The target is the La-type helix-turn-helix RNA-binding domain of the La-related protein 7 homolog from Euplotes aediculatus. The site is mostly helical, mixing hydrophobic side chains with basic and acidic ones.

Target sequence: SKSPSLTIPKLQKQLEFYFSDANLYNDSFLRKLVLKSGEQRVEIETLLMFKKIRSLLKEHYGENYLILKANNDEYIKFICECVKGSRYIRLTKDKLAIKRKKKFDNRT

Starting nanobody: EVQLVESGGGVVQPGGSLRLSCAASGFTSDSYTEYWYRQAAGIERELIASILGDGDKDYVKSVKGRFTISRDNSENTMYLQMNSLRAEDTGLYYCAKREIRLFGSRGPSRRRVTYWGQGTLVTVSS

Every structure here is a model, and every gain, loss or tie in binding is a computational estimate rather than a measurement. Numbering runs sequentially along each chain. All replacements are in the nanobody, and each mutant is built on and compared with the baseline, the best design so far.

## Mutant 1: positions 56 and 108

Asp56 to Glu with Pro108 to Ile is predicted to impair binding. In the baseline, Asp56 in CDR2 forms salt bridges with target Arg54 and Lys58, while Pro108 in CDR3 has no lasting contact. The mutant cannot be placed reliably on the target, so contacts cannot explain the loss.

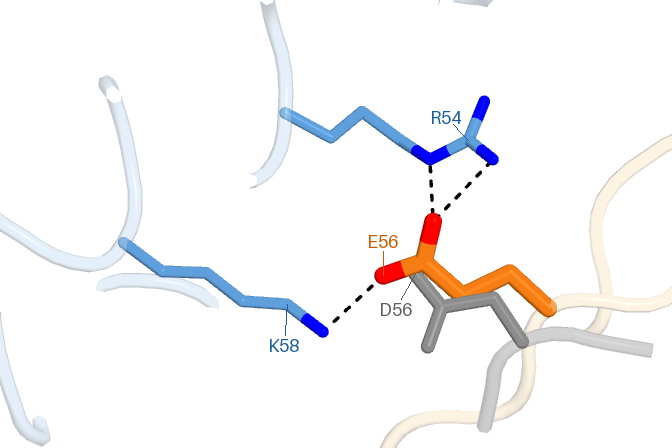
Asp56 to Glu beside target Arg54 and Lys58, with the old side chain gray, the new one orange and target residues blue. Each close-up shows one of several predicted models, with close polar atoms joined by dashes; only those that persist from model to model count as bonds in the text.

## Mutant 2: positions 54 and 98

With Asp54 to Gln and Arg98 to Asn, computed binding goes down. Neutral amides replace the charges that pair with target Arg54 and Glu45, respectively. Lost attraction is a plausible cause, though the mutant's binding geometry is uncertain.

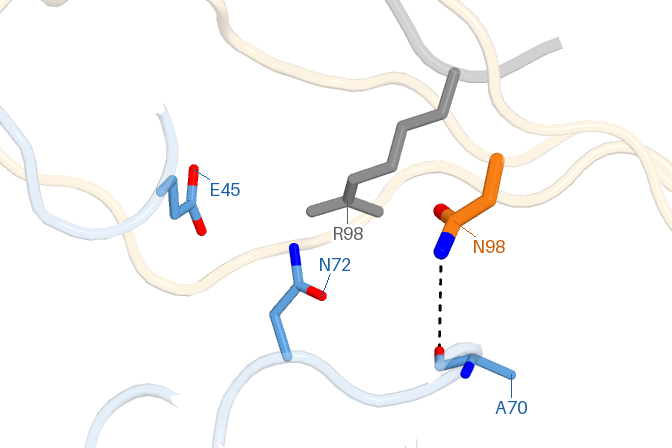
Arg98 to Asn near target Glu45, Ala70 and Asn72.

## Mutant 3: positions 31 and 112

Ser31 to Phe and Arg112 to Ser are predicted to improve binding greatly, and this mutant becomes the baseline. Where Ser31 in CDR1 has no stable partner, the new ring lies against a hydrophobic patch of target Phe29, Thr46, Met49 and Phe50.

In CDR3, Ser112 trades salt bridges to target Glu45 and Asp73 for side-chain and backbone hydrogen bonds to Glu45. The neighboring Arg111 takes over those bridges, and Arg110 pairs with target Glu43. Either the covered patch or the rearranged loop could drive the gain.

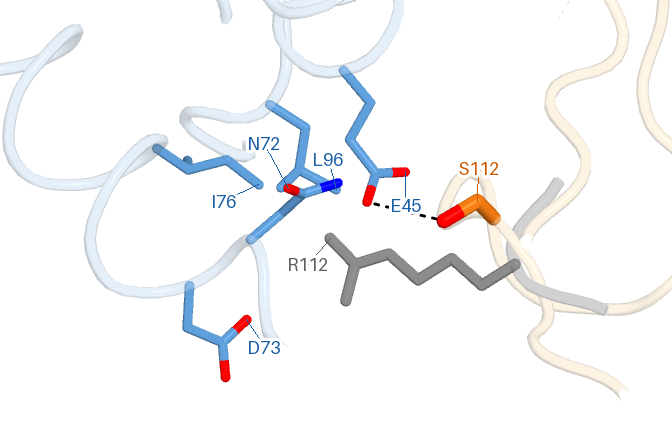
Arg112 to Ser among target Glu45, Asn72, Asp73, Ile76 and Leu96.

## Mutant 4: positions 52 and 102

Leu52 to Asp and Leu102 to Trp leave computed binding about level, so neither is kept. Asp52 gives up leucine's contact with target Met49 but forms salt bridges with target Arg54 and Lys69, perhaps an even trade. Trp102 meets target Phe29 and Leu33 just as leucine does, finding no new partner.

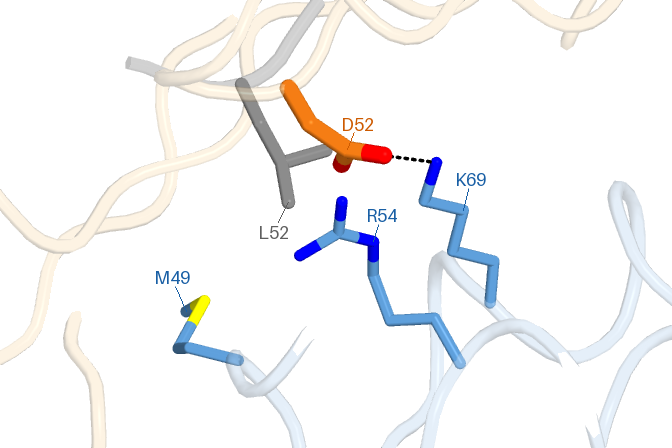
Leu52 to Asp with target Met49, Arg54 and Lys69.

## Mutant 5: positions 33 and 110

Thr33 to Val plus Arg110 to Lys makes little difference to predicted binding, and the baseline stays. The nanobody shifts, with Val33 resting on target Met49, while Lys110 loses the salt bridge to target Glu43. It also leaves the like-charged target Arg41, which may offset that loss.

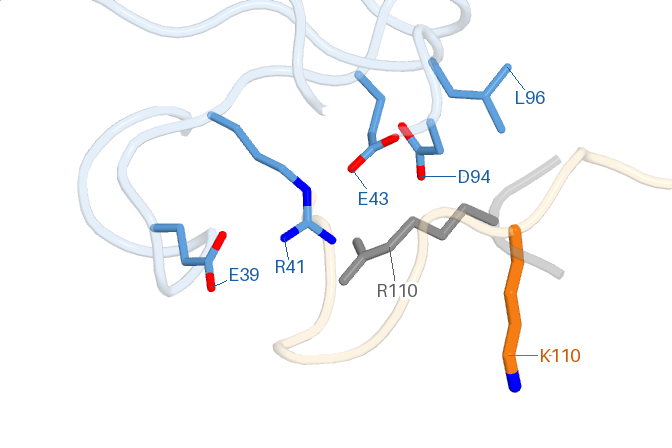
Arg110 to Lys near target Arg41, Glu43 and Asp94.

## Mutant 6: positions 35 and 100

After Tyr35 to Ser and Ile100 to Tyr, computed binding goes down. Ser35 touches target Leu68 but lacks tyrosine's hydrogen bond to the backbone of target Lys69, and nanobody Ser50 also loses its bond to that lysine. Tyr100 keeps isoleucine's partners, target Glu45 and Met49, so its bulk seems to offer no compensation.

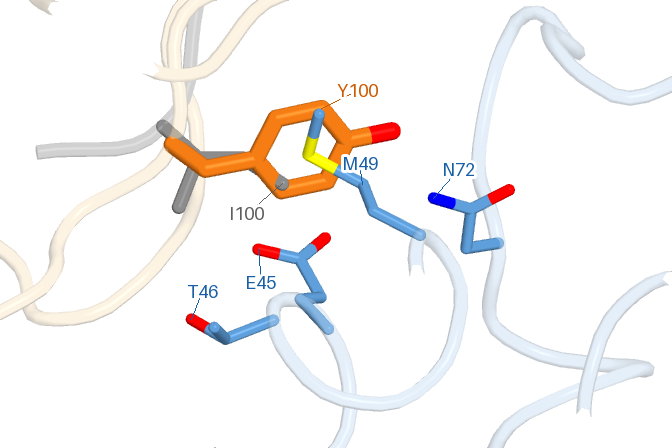
Ile100 to Tyr beside target Glu45, Thr46 and Met49.

## Mutant 7: positions 56 and 111

Asp56 to Trp and Arg111 to His are predicted to impair binding severely. Trp56 lies against target Lys51, Arg54 and Ser55 but cannot form aspartate's salt bridges. His111 hydrogen-bonds to target Glu43 and Glu45, without arginine's bridges to Glu45 and Asp73. The nanobody shifts, and losing charge pairs in both regions probably explains the large drop.

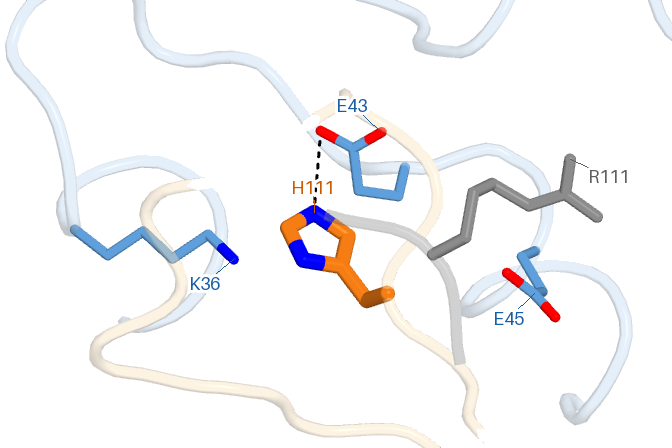
Arg111 to His near target Lys36, Glu43 and Glu45, with the old binder laid onto the new pose.

## Mutant 8: positions 33 and 112

Combining Thr33 to Ile with Ser112 to Arg sends computed binding slightly down. Ile33, like threonine, only grazes the target. The restored Arg112 forms a salt bridge with target Glu45 in place of serine's hydrogen bonds, while nanobody Phe31 slips off target Phe29 and Phe50, a possible source of the small cost.

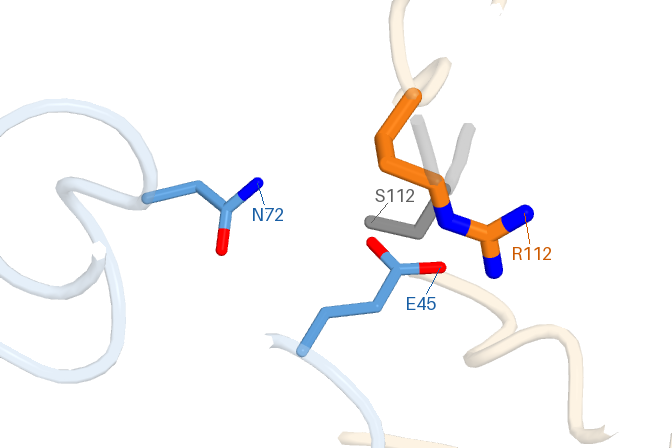
Ser112 to Arg with target Glu45 and Asn72.

## Mutant 9: positions 31 and 110

Phe31 to Ile with Arg110 to Thr is predicted to impair binding. Of the target's hydrophobic patch, Ile31 reaches only Phe29, and Thr110 cannot form a salt bridge with target Glu43. Nanobody Leu102 also leaves target Phe29 and Leu33. Thinner hydrophobic coverage and the missing charge may both contribute.

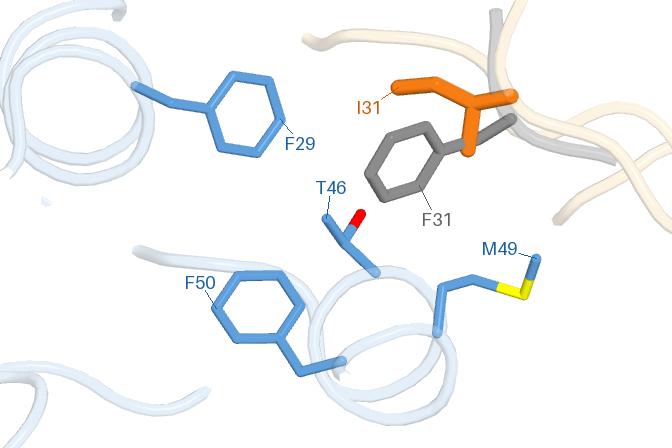
Phe31 to Ile by target Phe29, Thr46, Met49 and Phe50.

## Mutant 10: positions 105 and 113

With Ser105 to Gly and Val113 to Ile, computed binding holds roughly steady, and neither is carried forward. These CDR3 positions have no persistent target contact before or after, which fits their tolerance.

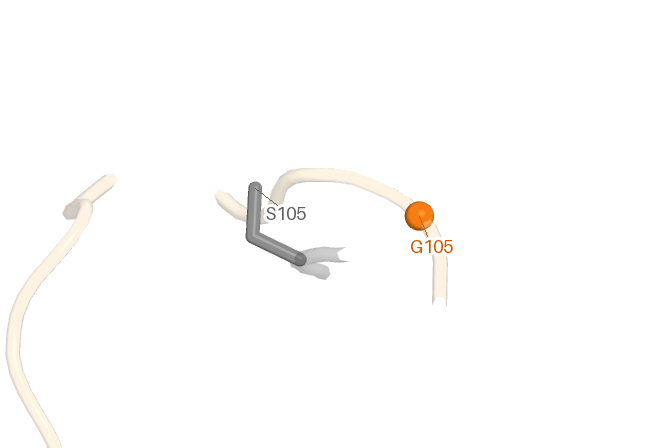
Ser105 to Gly, with no target residue near enough to draw.

## Mutant 11: positions 32 and 33

Changing Tyr32 to Ile and Thr33 to Phe brings computed binding down. Ile32 loses a faint contact with target Met49, while Phe33 gains one with target Leu48. Nearby, nanobody Phe31 leaves target Phe29 and Phe50, suggesting that the remodeled CDR1 sits less well on the patch.

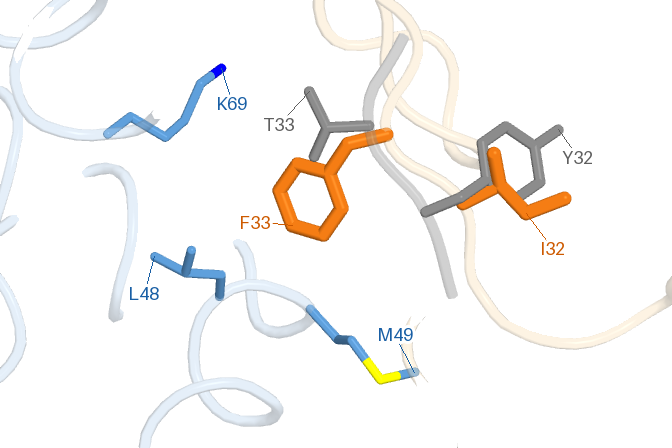
Tyr32 to Ile and Thr33 to Phe near target Leu48, Met49 and Lys69.

## Mutant 12: positions 59 and 111

Tyr59 to Val and Arg111 to Tyr are predicted to impair binding sharply. Position 59 only brushes target Leu66 either way, making 111 the likelier cause. In a shifted complex, Tyr111 lies by target Leu33, Lys36 and Ser37. Those contacts apparently cannot replace arginine's salt bridges and its packing against target Ile76 and Leu96.

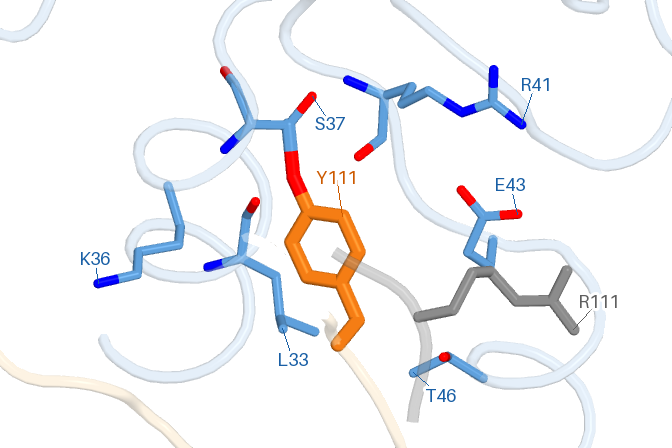
Arg111 to Tyr near target Leu33, Lys36, Ser37 and Arg41, with the old binder laid onto the new pose.

## Mutant 13: positions 35 and 111

For Tyr35 to Val with Arg111 to Val, computed binding goes down. Val35 loses touch with the target. Val111 contacts target Glu43 and Glu45 but has no charge to offer them. Nanobody Arg110 switches its salt bridge from Glu43 to Glu45, perhaps filling the gap only in part.

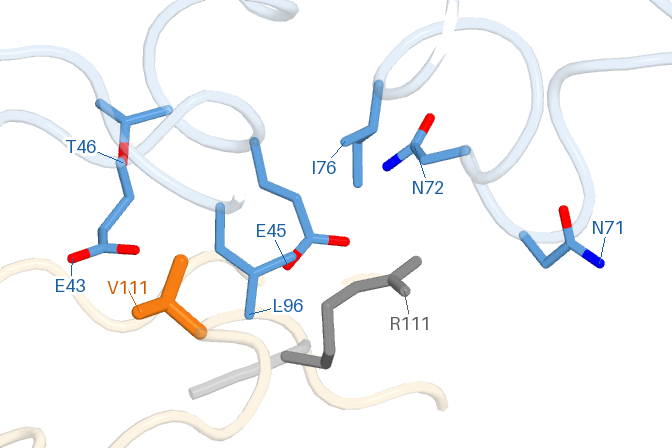
Arg111 to Val among target Glu43, Glu45, Ile76 and Leu96.

## Mutant 14: positions 53 and 112

Gly53 to Phe together with Ser112 to Arg is predicted to impair binding. Phe53 adds a contact with target Met49, as nanobody Leu52 loses its own. Arg112 merely skims target Glu45 and Leu96, so losing serine's hydrogen bonds may outweigh anything the ring contributes.

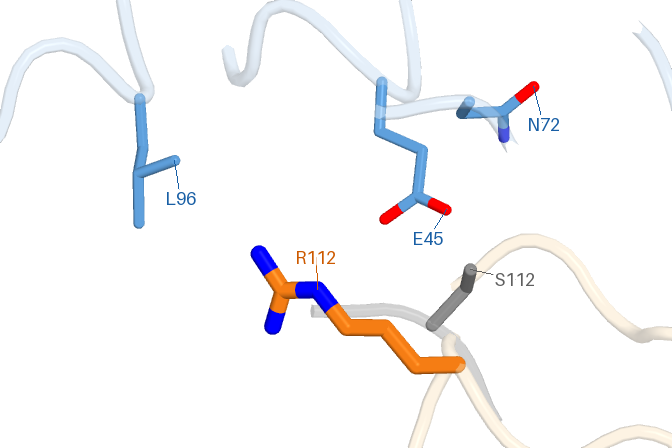
Ser112 to Arg near target Glu45, Asn72 and Leu96.

## Mutant 15: positions 52 and 53

With Leu52 to Val and Gly53 to Phe, computed binding goes up slightly, and both join the baseline. Phe53 again reaches target Met49, while the shorter Val52 gives up Met49 and stays against target Arg54. The contrast with mutant 14 could reflect keeping Ser112, or valine leaving more room for the ring.

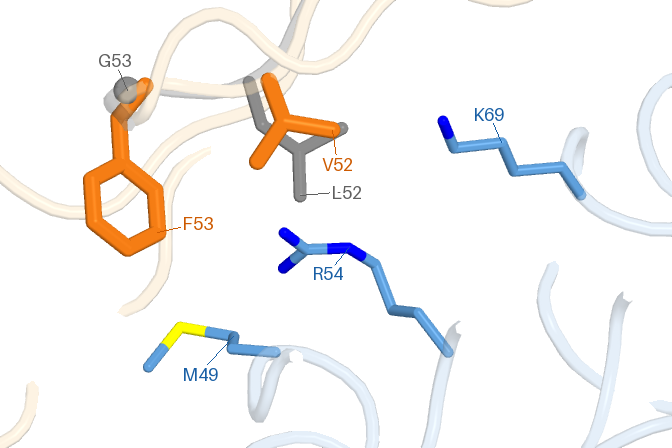
Leu52 to Val and Gly53 to Phe with target Met49, Arg54 and Lys69.

## Mutant 16: positions 56 and 101

Asp56 to Glu and Arg101 to Pro are predicted to improve binding a little, giving a new baseline. Glu56 preserves the salt bridges to target Arg54 and Lys58. Pro101 has no regular target partner but may stiffen CDR3, where Arg106 now meets target Glu43 and Thr46. Glu56 also appears in mutant 1, so the different outcomes presumably reflect its companion replacement or the changed baseline.

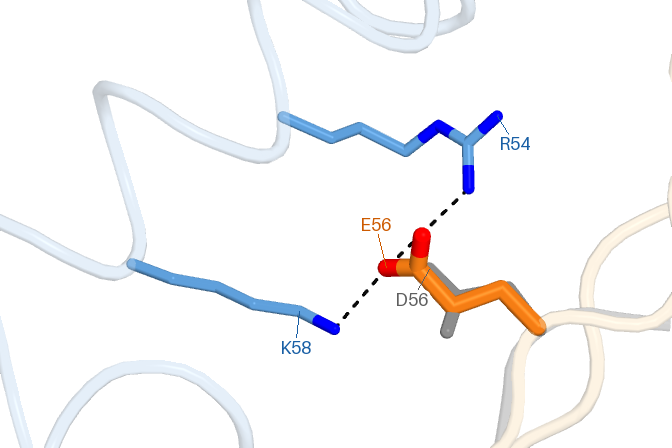
Asp56 to Glu next to target Arg54 and Lys58.

## Mutant 17: positions 52 and 106

Val52 to Ile and Arg106 to Asp leave predicted binding essentially unchanged, and the baseline stands. Ile52 rests on target Arg54 as valine does. Asp106 drops arginine's contacts with target Glu43 and Thr46, suggesting that they matter little.

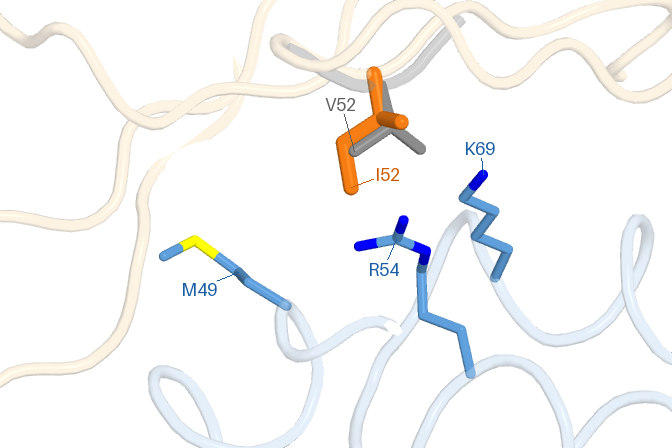
Val52 to Ile beside target Met49, Arg54 and Lys69.

## What this target wants

The best design is mutant 16, predicted to bind far better than the start. It carries Ser31 to Phe, Leu52 to Val, Gly53 to Phe, Asp56 to Glu, Arg101 to Pro and Arg112 to Ser.

Final sequence: EVQLVESGGGVVQPGGSLRLSCAASGFTSDFYTEYWYRQAAGIERELIASIVFDGEKDYVKSVKGRFTISRDNSENTMYLQMNSLRAEDTGLYYCAKREIPLFGSRGPSRRSVTYWGQGTLVTVSS

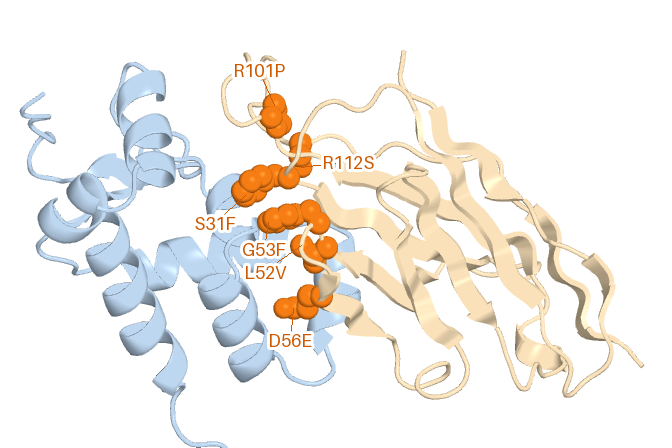
The final complex, with the target pale blue, the nanobody pale orange and side chains that differ from the start as orange spheres.

Because replacements come in pairs, individual roles remain inferences. The predictions favor hydrophobic cover around target Phe29, Leu33 and Met49, supplied by an aromatic Phe31 with Phe53, Ile100, Leu102 and Phe103. They also favor acidic side chains at nanobody positions 54, 56 and 58, facing target Arg54, Lys58 and Lys69. For target Glu45 and Asp73, the preferred arrangement is arginine at 111 beside a small, hydrogen-bonding serine at 112.

The models argue most consistently against replacing Arg111, since every mutant that does so fares worse. They also discourage removing the CDR2 acids, restoring arginine at 112, shrinking Tyr35 or crowding Phe31 with a ring at 33. Nanobody positions 52, 105, 106 and 113 look more forgiving.